Interviewer: The target is a DUF5133 domain-containing protein from Streptomycetaceae: MLIAHPDVLRELVDRYTTLQARAGSGEPGPELRRRLEDTAYTLCVSTGTRTVDRALAEARRRLASAPGPAGPAVPDALSGTAAAAG

The starting minibinder is: SLSPKEEKEAFEILKRILNAKSVEEVAKIFNSLSPEEQLQVLYVFNMGLLTGELKKYVKTEQARKNRGKLFELLLDKFGGEGDQSYWKKMANQ

Backbone model:
């Protein structure tokens, strides 16, 4: 079972970071708040942590110990996950 | 290691939980499950979040509260700070 596949974790961390940057220092509107909340829940469940700050720390720890892509910092899509399983 | 039948049955339980009328009902349903069923619910909950399949079941304020309550129950049952927690074991595979 793959609760925390590195490519999925990388995508979730990037998504949360982007959404936080769009919110800025103020209060996010209702739509942005929901997107942040949904991403935070997915990160927390995937890492077994109680807060998004701890989820990010755990995800980044996992990513630091995994082989990274040789290219740009933006992670590739997980299109190969099904092929790797097959 | 869930069979396709077990996975489908666990996902139906998950949908019942998300559709509960209160967080107290969530706890009642969860506590009525065997430990094996509770672990199966954790599996399908994680997969549903990762695939985005759960989005259509968490559109109301009550369903979002139910999702949060379920996660609390799962963390209380299967979470932990040590190497023996379910999440730590799976993360190291």
């Amino acid at each position: 079972m793959l609760i925390a596949h590195p490519d999925v974790l990388r995508e979730l961390v990037d998504r949360y970071t982007t959404l936080q940057a769009r919110a800025g220092s103020g209060e996010p509107g209702p739509e942005l708040r929901r997107r942040l909340e949904d991403t935070a829940y997915t990160l927390c469940v995937s890492t077994g942590t109680r807060t998004v700050d701890r989820a990010l720390a755990e995800a980044r720890r996992r990513l630091a110990s995994a082989p990274g892509p040789a290219g740009p910092a933006v992670p590739d899509a997980l299109s190969g996950t099904a092929a790797a399983a097959g | 290691s869930l069979s396709p039948k077990e996975e489908k049955e666990a996902f139906e339980i998950l949908k019942r939980i998300l559709n509960a009328k209160s967080v107290e009902e969530v706890a009642k349903i969860f506590n009525s499950l065997s430990p094996e069923e509770q672990l199966q619910v954790l599996y399908v909950f994680n997969m549903g979040l990762l695939t985005g399949e759960l989005k259509k079941y968490v559109k109301t304020e009550q369903a979002r509260k139910n999702r949060g309550k379920l996660f609390e129950l799962l963390l209380d049952k299967f979470g932990g700070e040590g190497d023996q927690s379910y999440w730590k074991k799976m993360a190291n595979q």

Designer: All structures and binding effects here are computed predictions, which would need experiments to confirm.

Interviewer: Binder R67 forms a salt bridge with target D38 and rests against Y41. Does R67K push affinity up or down?

Designer: Down, by prediction, and the variant cannot be placed reliably on the target. Lysine keeps the charge, so arginine's reach and flat guanidinium group probably matter.

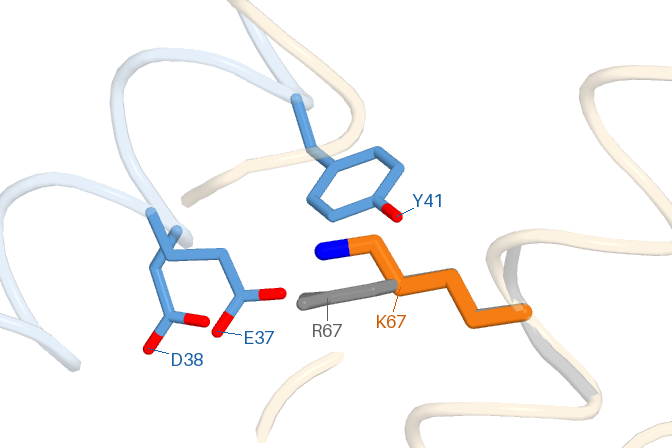
R67K overlaid on the earlier pose near target E37, D38 and Y41, with the old side chain gray, the new one orange and target residues blue. Each close-up shows one of several predicted models, with close polar atoms joined by dashes; the description keeps to bonds found in a majority of the models.

Interviewer: Binder L75 lies against target G48 and R50. Would L75H bind more weakly or more strongly?

Designer: More weakly, the prediction says, again without a dependable pose. Polar histidine may cover this loop less well than leucine.

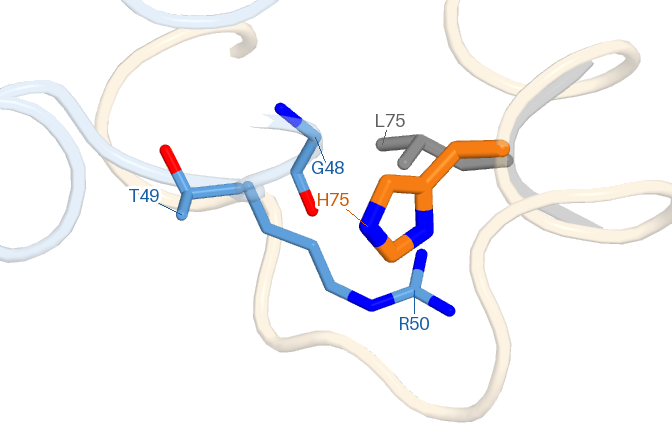
L75H overlaid on the earlier pose near target G48, T49 and R50.

Interviewer: Binder L50 grazes target L2, V8, L12, T42 and S46, while K65 makes no lasting contact. Does L50I/K65E improve or worsen binding?

Designer: It improves predicted binding and becomes the current lead. I50 settles against target V8 and L78, while E65 stays unengaged. Either packing or altered charge could be responsible.

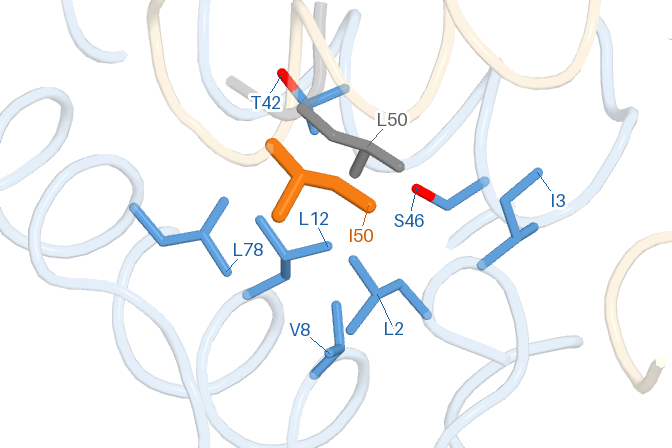
L50I among target L2, V8, L12 and L78.

Interviewer: Binder N46 hydrogen-bonds to target S46 and touches I3 and V45; binder L49 covers target Y41, T42 and V45. What's the likely effect of N46Y/L49N?

Designer: A predicted loss. Y46 touches the same residues without the hydrogen bond, and N49 lets go of target T42. Losing that bond or making a hydrophobic contact polar could each hurt.

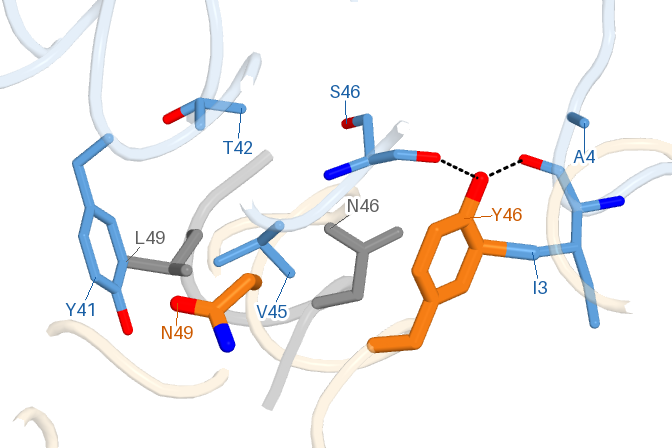
N46Y/L49N beside target I3, Y41, T42, V45 and S46.

Interviewer: Binder F45 touches target Y41 and V45. With F45L, would binding get stronger?

Designer: Yes, it is predicted to get much stronger, making this the current lead. L45 keeps target V45, while binder R64 gains salt bridges to target E37 and D38, and binder R67 to D38. The smaller side chain may let those arginines settle against the acidic patch.

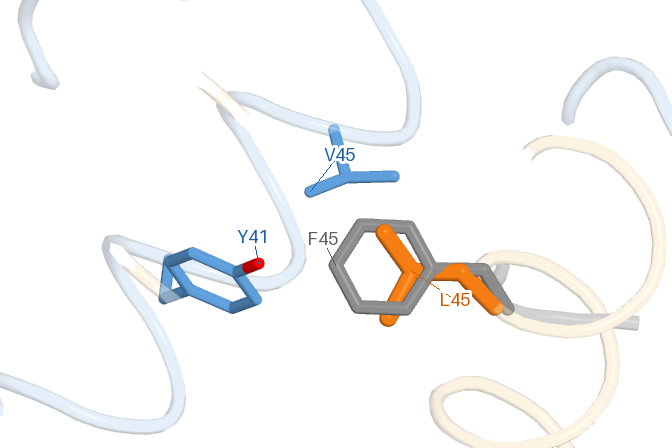
F45L beside target Y41 and V45.

Interviewer: Binder I50 touches target V8 and L78. Binder G80 and D83 lack steady partners, and K88 sits near the similarly charged target R61. Does I50L/G80E/D83I/K88M push affinity up or down?

Designer: Up, as computed, and all four changes carry forward. In a shifted pose, L50 touches target L2 and V8, and I83 meets target G48. E80 lies along target G48 and T49, forming a salt bridge with R54 and a hydrogen bond to the R50 backbone. M88 has no steady contact. New loop contacts and reduced repulsion may both help, but no change is isolated.

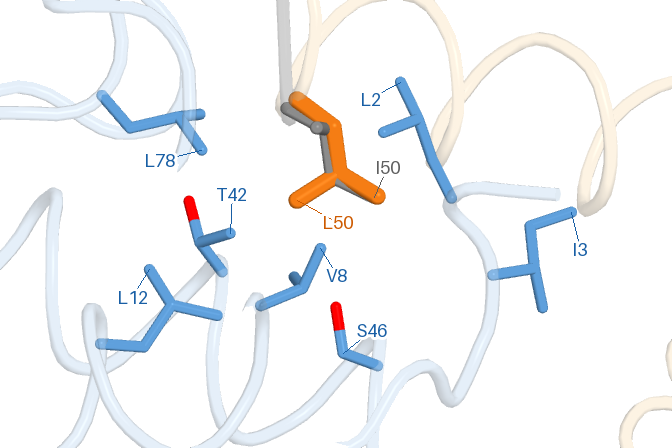
I50L among target L2, V8, L12 and L78.

Interviewer: Binder F71 covers target Y41, C44 and V45. Binder G68 brushes target Y41, while the binder's K56 and V58 are unengaged. Would K56I/V58M/G68F/F71M bind more weakly or more strongly than the current lead?

Designer: Probably neither; the predictions are roughly equal, so the lead stays. M71 keeps target Y41 and V45 but loses C44, and the other changes add no contacts. Flexible methionine seems a passable substitute here.

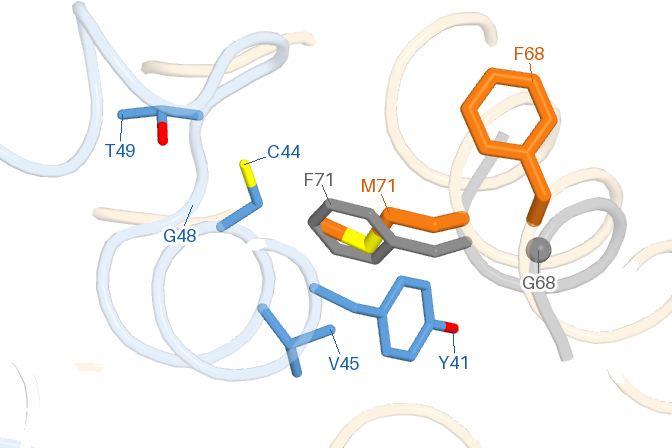
F71M and G68F near target Y41, C44 and V45.

Interviewer: Binder E80 holds the target's G48 to R50 stretch and R54; binder L54 has no regular partner. Does L54H/E80L improve or worsen binding?

Designer: It greatly worsens predicted binding. The pose moves, and L80 retains only target T49. Leucine cannot supply glutamate's salt bridge or hydrogen bond, a plausible cause, though H54 might also disturb the binder without contacting the target.

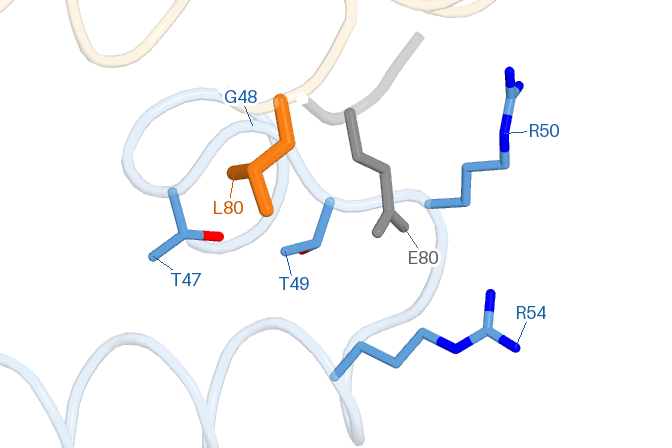
E80L near target G48, T49, R50 and R54.

Interviewer: Binder G52 has no stable contact, and F71 sits on target Y41, C44 and V45. What's the likely effect of G52N/F71V?

Designer: A loss in modelled binding. V71 keeps target Y41 and V45, but the pose shifts and binder L45 and M47 lose packing. Valine may be too short where methionine sufficed, or replacing the loop glycine may strain the binder.

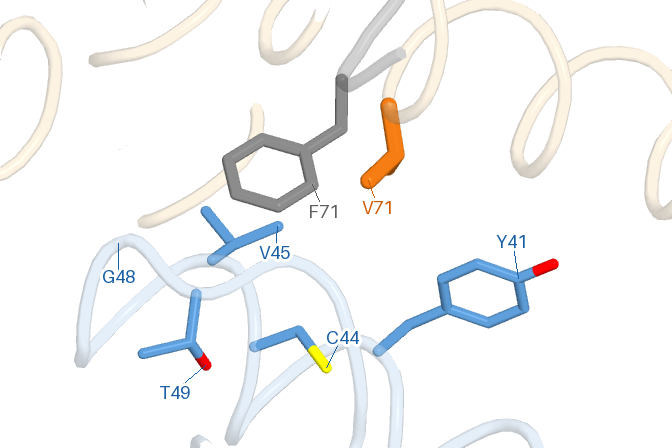
F71V near target Y41, C44 and V45.

Interviewer: Binder L75, E80 and Q84 line the target's T47 to R50 loop. Binder W87 touches target I3 and hydrogen-bonds to the V45 backbone. With L75R/E80D/Q84E/W87Y, would binding get stronger?

Designer: No, it is predicted to weaken sharply, and no trustworthy pose emerges. Three hydrogen-bonding side chains change together, and R75 could repel target R50, but these possible causes cannot be separated.

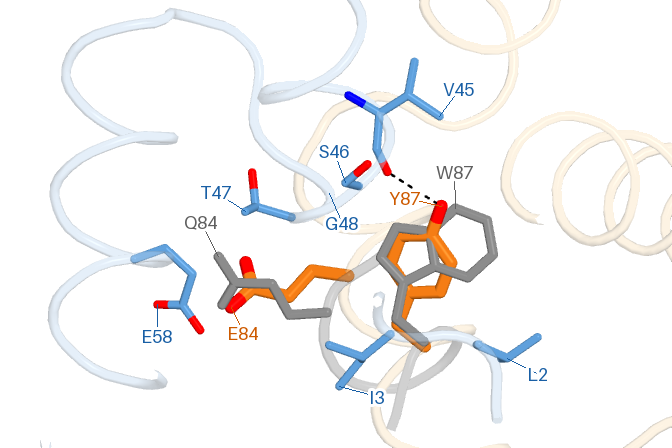
W87Y and Q84E with target I3, V45, T47 and G48.

Interviewer: Binder Q84 hydrogen-bonds to the target backbone at T47 and G48; binder E53, L54 and K55 make no persistent contacts. Does E53K/L54I/K55S/Q84Y push affinity up or down?

Designer: Neither direction, by prediction, so it isn't kept. Y84 trades those bonds for packing against target R62, which may compensate. The other three remain unengaged.

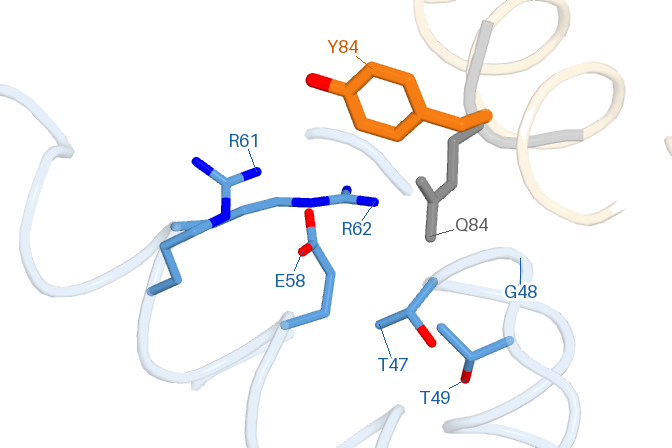
Q84Y near target T47, G48 and R62.

Interviewer: Binder L49 covers target Y41, T42 and V45; binder L50 meets target L2 and V8. Binder K55 is free, and L75 touches target T49 and R50. Would L49M/L50V/K55L/L75W bind more weakly or more strongly?

Designer: About equally, as modelled, so the current lead stands. W75 spreads across the target loop and adds hydrogen bonds, M49 and L55 reach target D38, and V50 keeps only target V8. Binder L45 and E80 lose some packing, perhaps offsetting the gains.

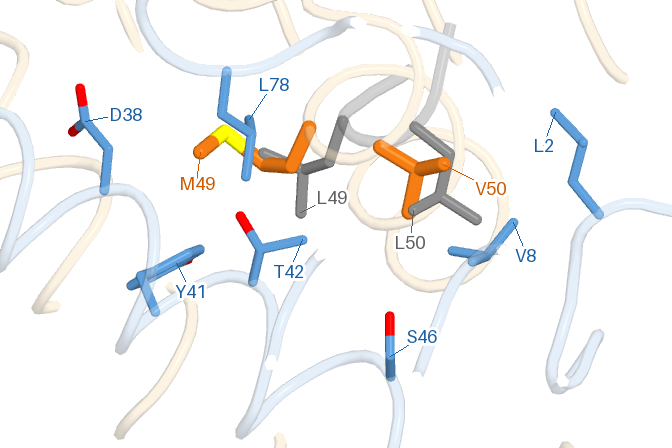
L49M and L50V near target V8, D38, Y41 and T42.

Interviewer: Binder V58 sits in a loop without a steady target partner. Does V58L improve or worsen binding?

Designer: Neither; it is predicted to be neutral and is set aside. L58 finds no partner either.

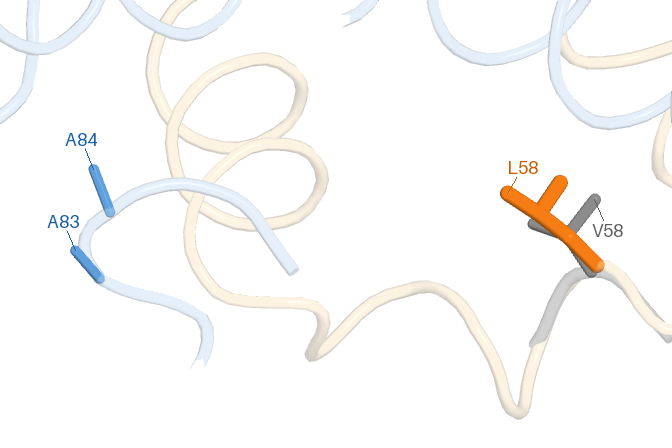
V58L with target A83 and A84.

Interviewer: Binder K56, in the fourth helix, has no lasting target contact. What's the likely effect of K56E?

Designer: No real change is expected, so lysine stays. E56 is also unengaged, suggesting that charge matters little here.

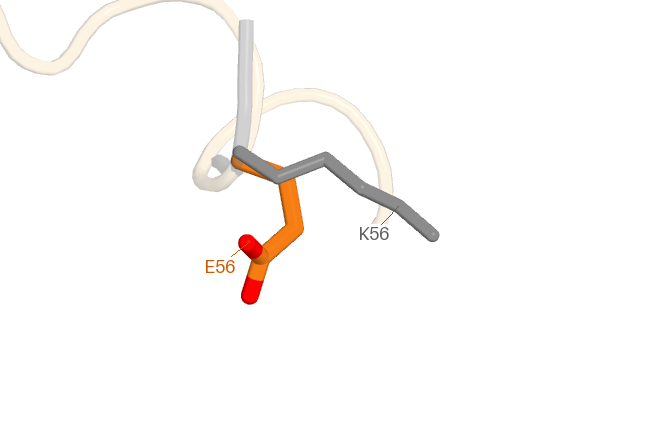
K56E, with no target residue close enough to draw.

Interviewer: Binder D76 forms a salt bridge with target R50, while binder K55 is free. With K55E/D76E, would binding get stronger?

Designer: No, predicted binding stays about the same, and the lead is unchanged. Neither glutamate holds a target contact, so that bridge appears dispensable.

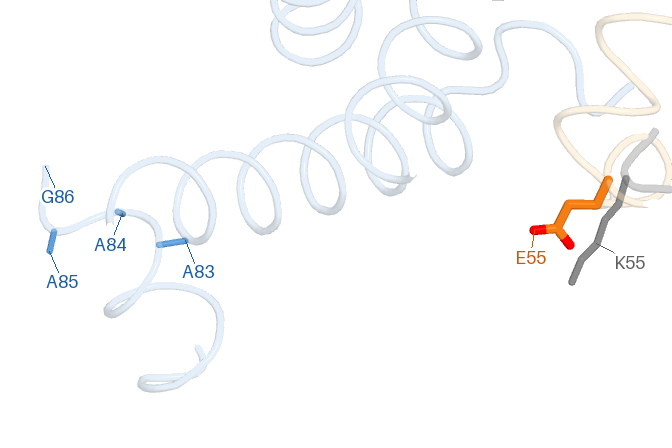
K55E with target A83, A84, A85 and G86.

Interviewer: Binder M47 rests on target L2 and I3; binder Q40, G48 and E53 lack regular partners. Does Q40N/M47E/G48L/E53K push affinity up or down?

Designer: Neither, the prediction suggests, so none carries forward. No new residue engages the target, binder N46 loses its hydrogen bond and L50 its packing. The contacts don't explain why this costs so little.

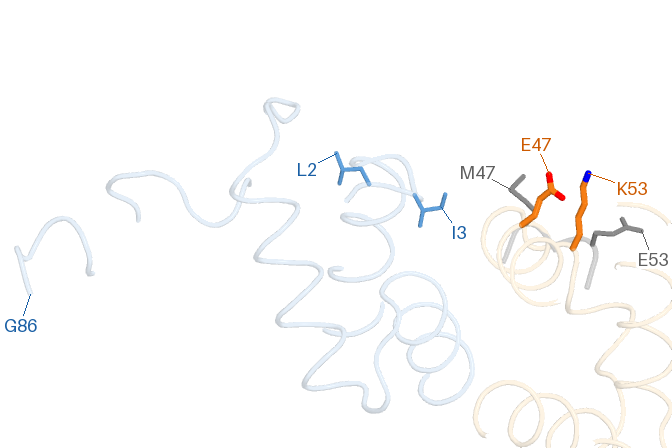
M47E and E53K with target L2, I3 and G86.

Interviewer: Binder L50 touches target L2 and V8, and binder E53 has no firm contact. Would L50P/E53V bind more weakly or more strongly than the current lead?

Designer: Probably neither; computed binding is similar, and the lead stays. P50 touches target V8 and T42, V53 remains free, and binder M47 loses target I3. Proline usually disrupts helices, but may be tolerated this near the helix's end.

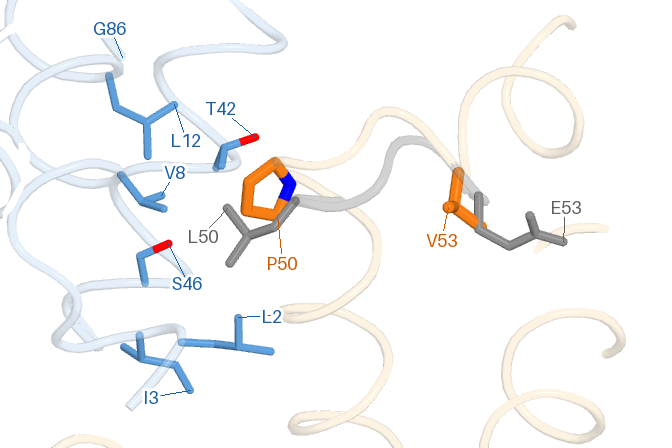
L50P/E53V with target L2, I3, V8 and T42.

Interviewer: Which design is best overall?

Designer: The one carrying F45L/K65E/G80E/D83I/K88M, with leucine back at position 50. It is predicted to bind far better than the start: SLSPKEEKEAFEILKRILNAKSVEEVAKIFNSLSPEEQLQVLYVLNMGLLTGELKKYVKTEQARENRGKLFELLLDKFGEEGIQSYWMKMANQ

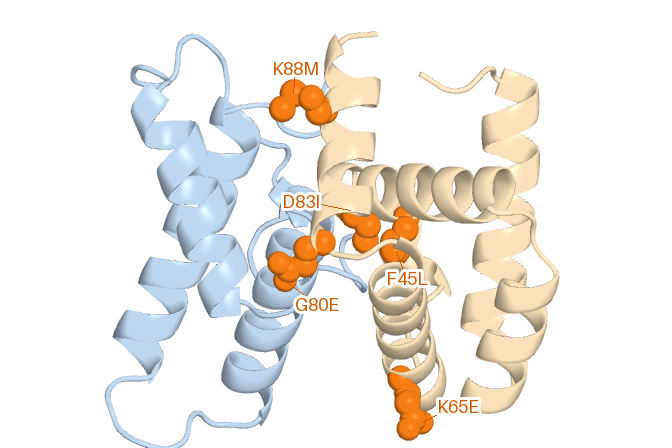
The final complex, with the target pale blue, the binder pale orange and side chains that differ from the start as orange spheres.

Interviewer: What does this target want from a binder?

Designer: The predictions favor hydrophobic cover over target Y41 and V45, from binder L45, L49 and F71. Leucine beats phenylalanine at 45, and methionine appears tolerable at 49 and 71. Alongside, binder R64 and R67 pair with target E37 and D38, while binder N46 and W87 hydrogen-bond to target S46 and the V45 backbone.

At the target's T47 to R50 loop, they favor a large, mostly nonpolar residue at binder position 75 and a glutamate at 80 that reaches both the backbone and target R54. Binder positions 47, 50, 76 and 84 look more forgiving.

They argue against lysine at 67 and histidine at 75. Less certainly, because these changes came in groups, they also disfavor tyrosine at 46, asparagine at 49, valine at 71 and giving up the glutamate at 80.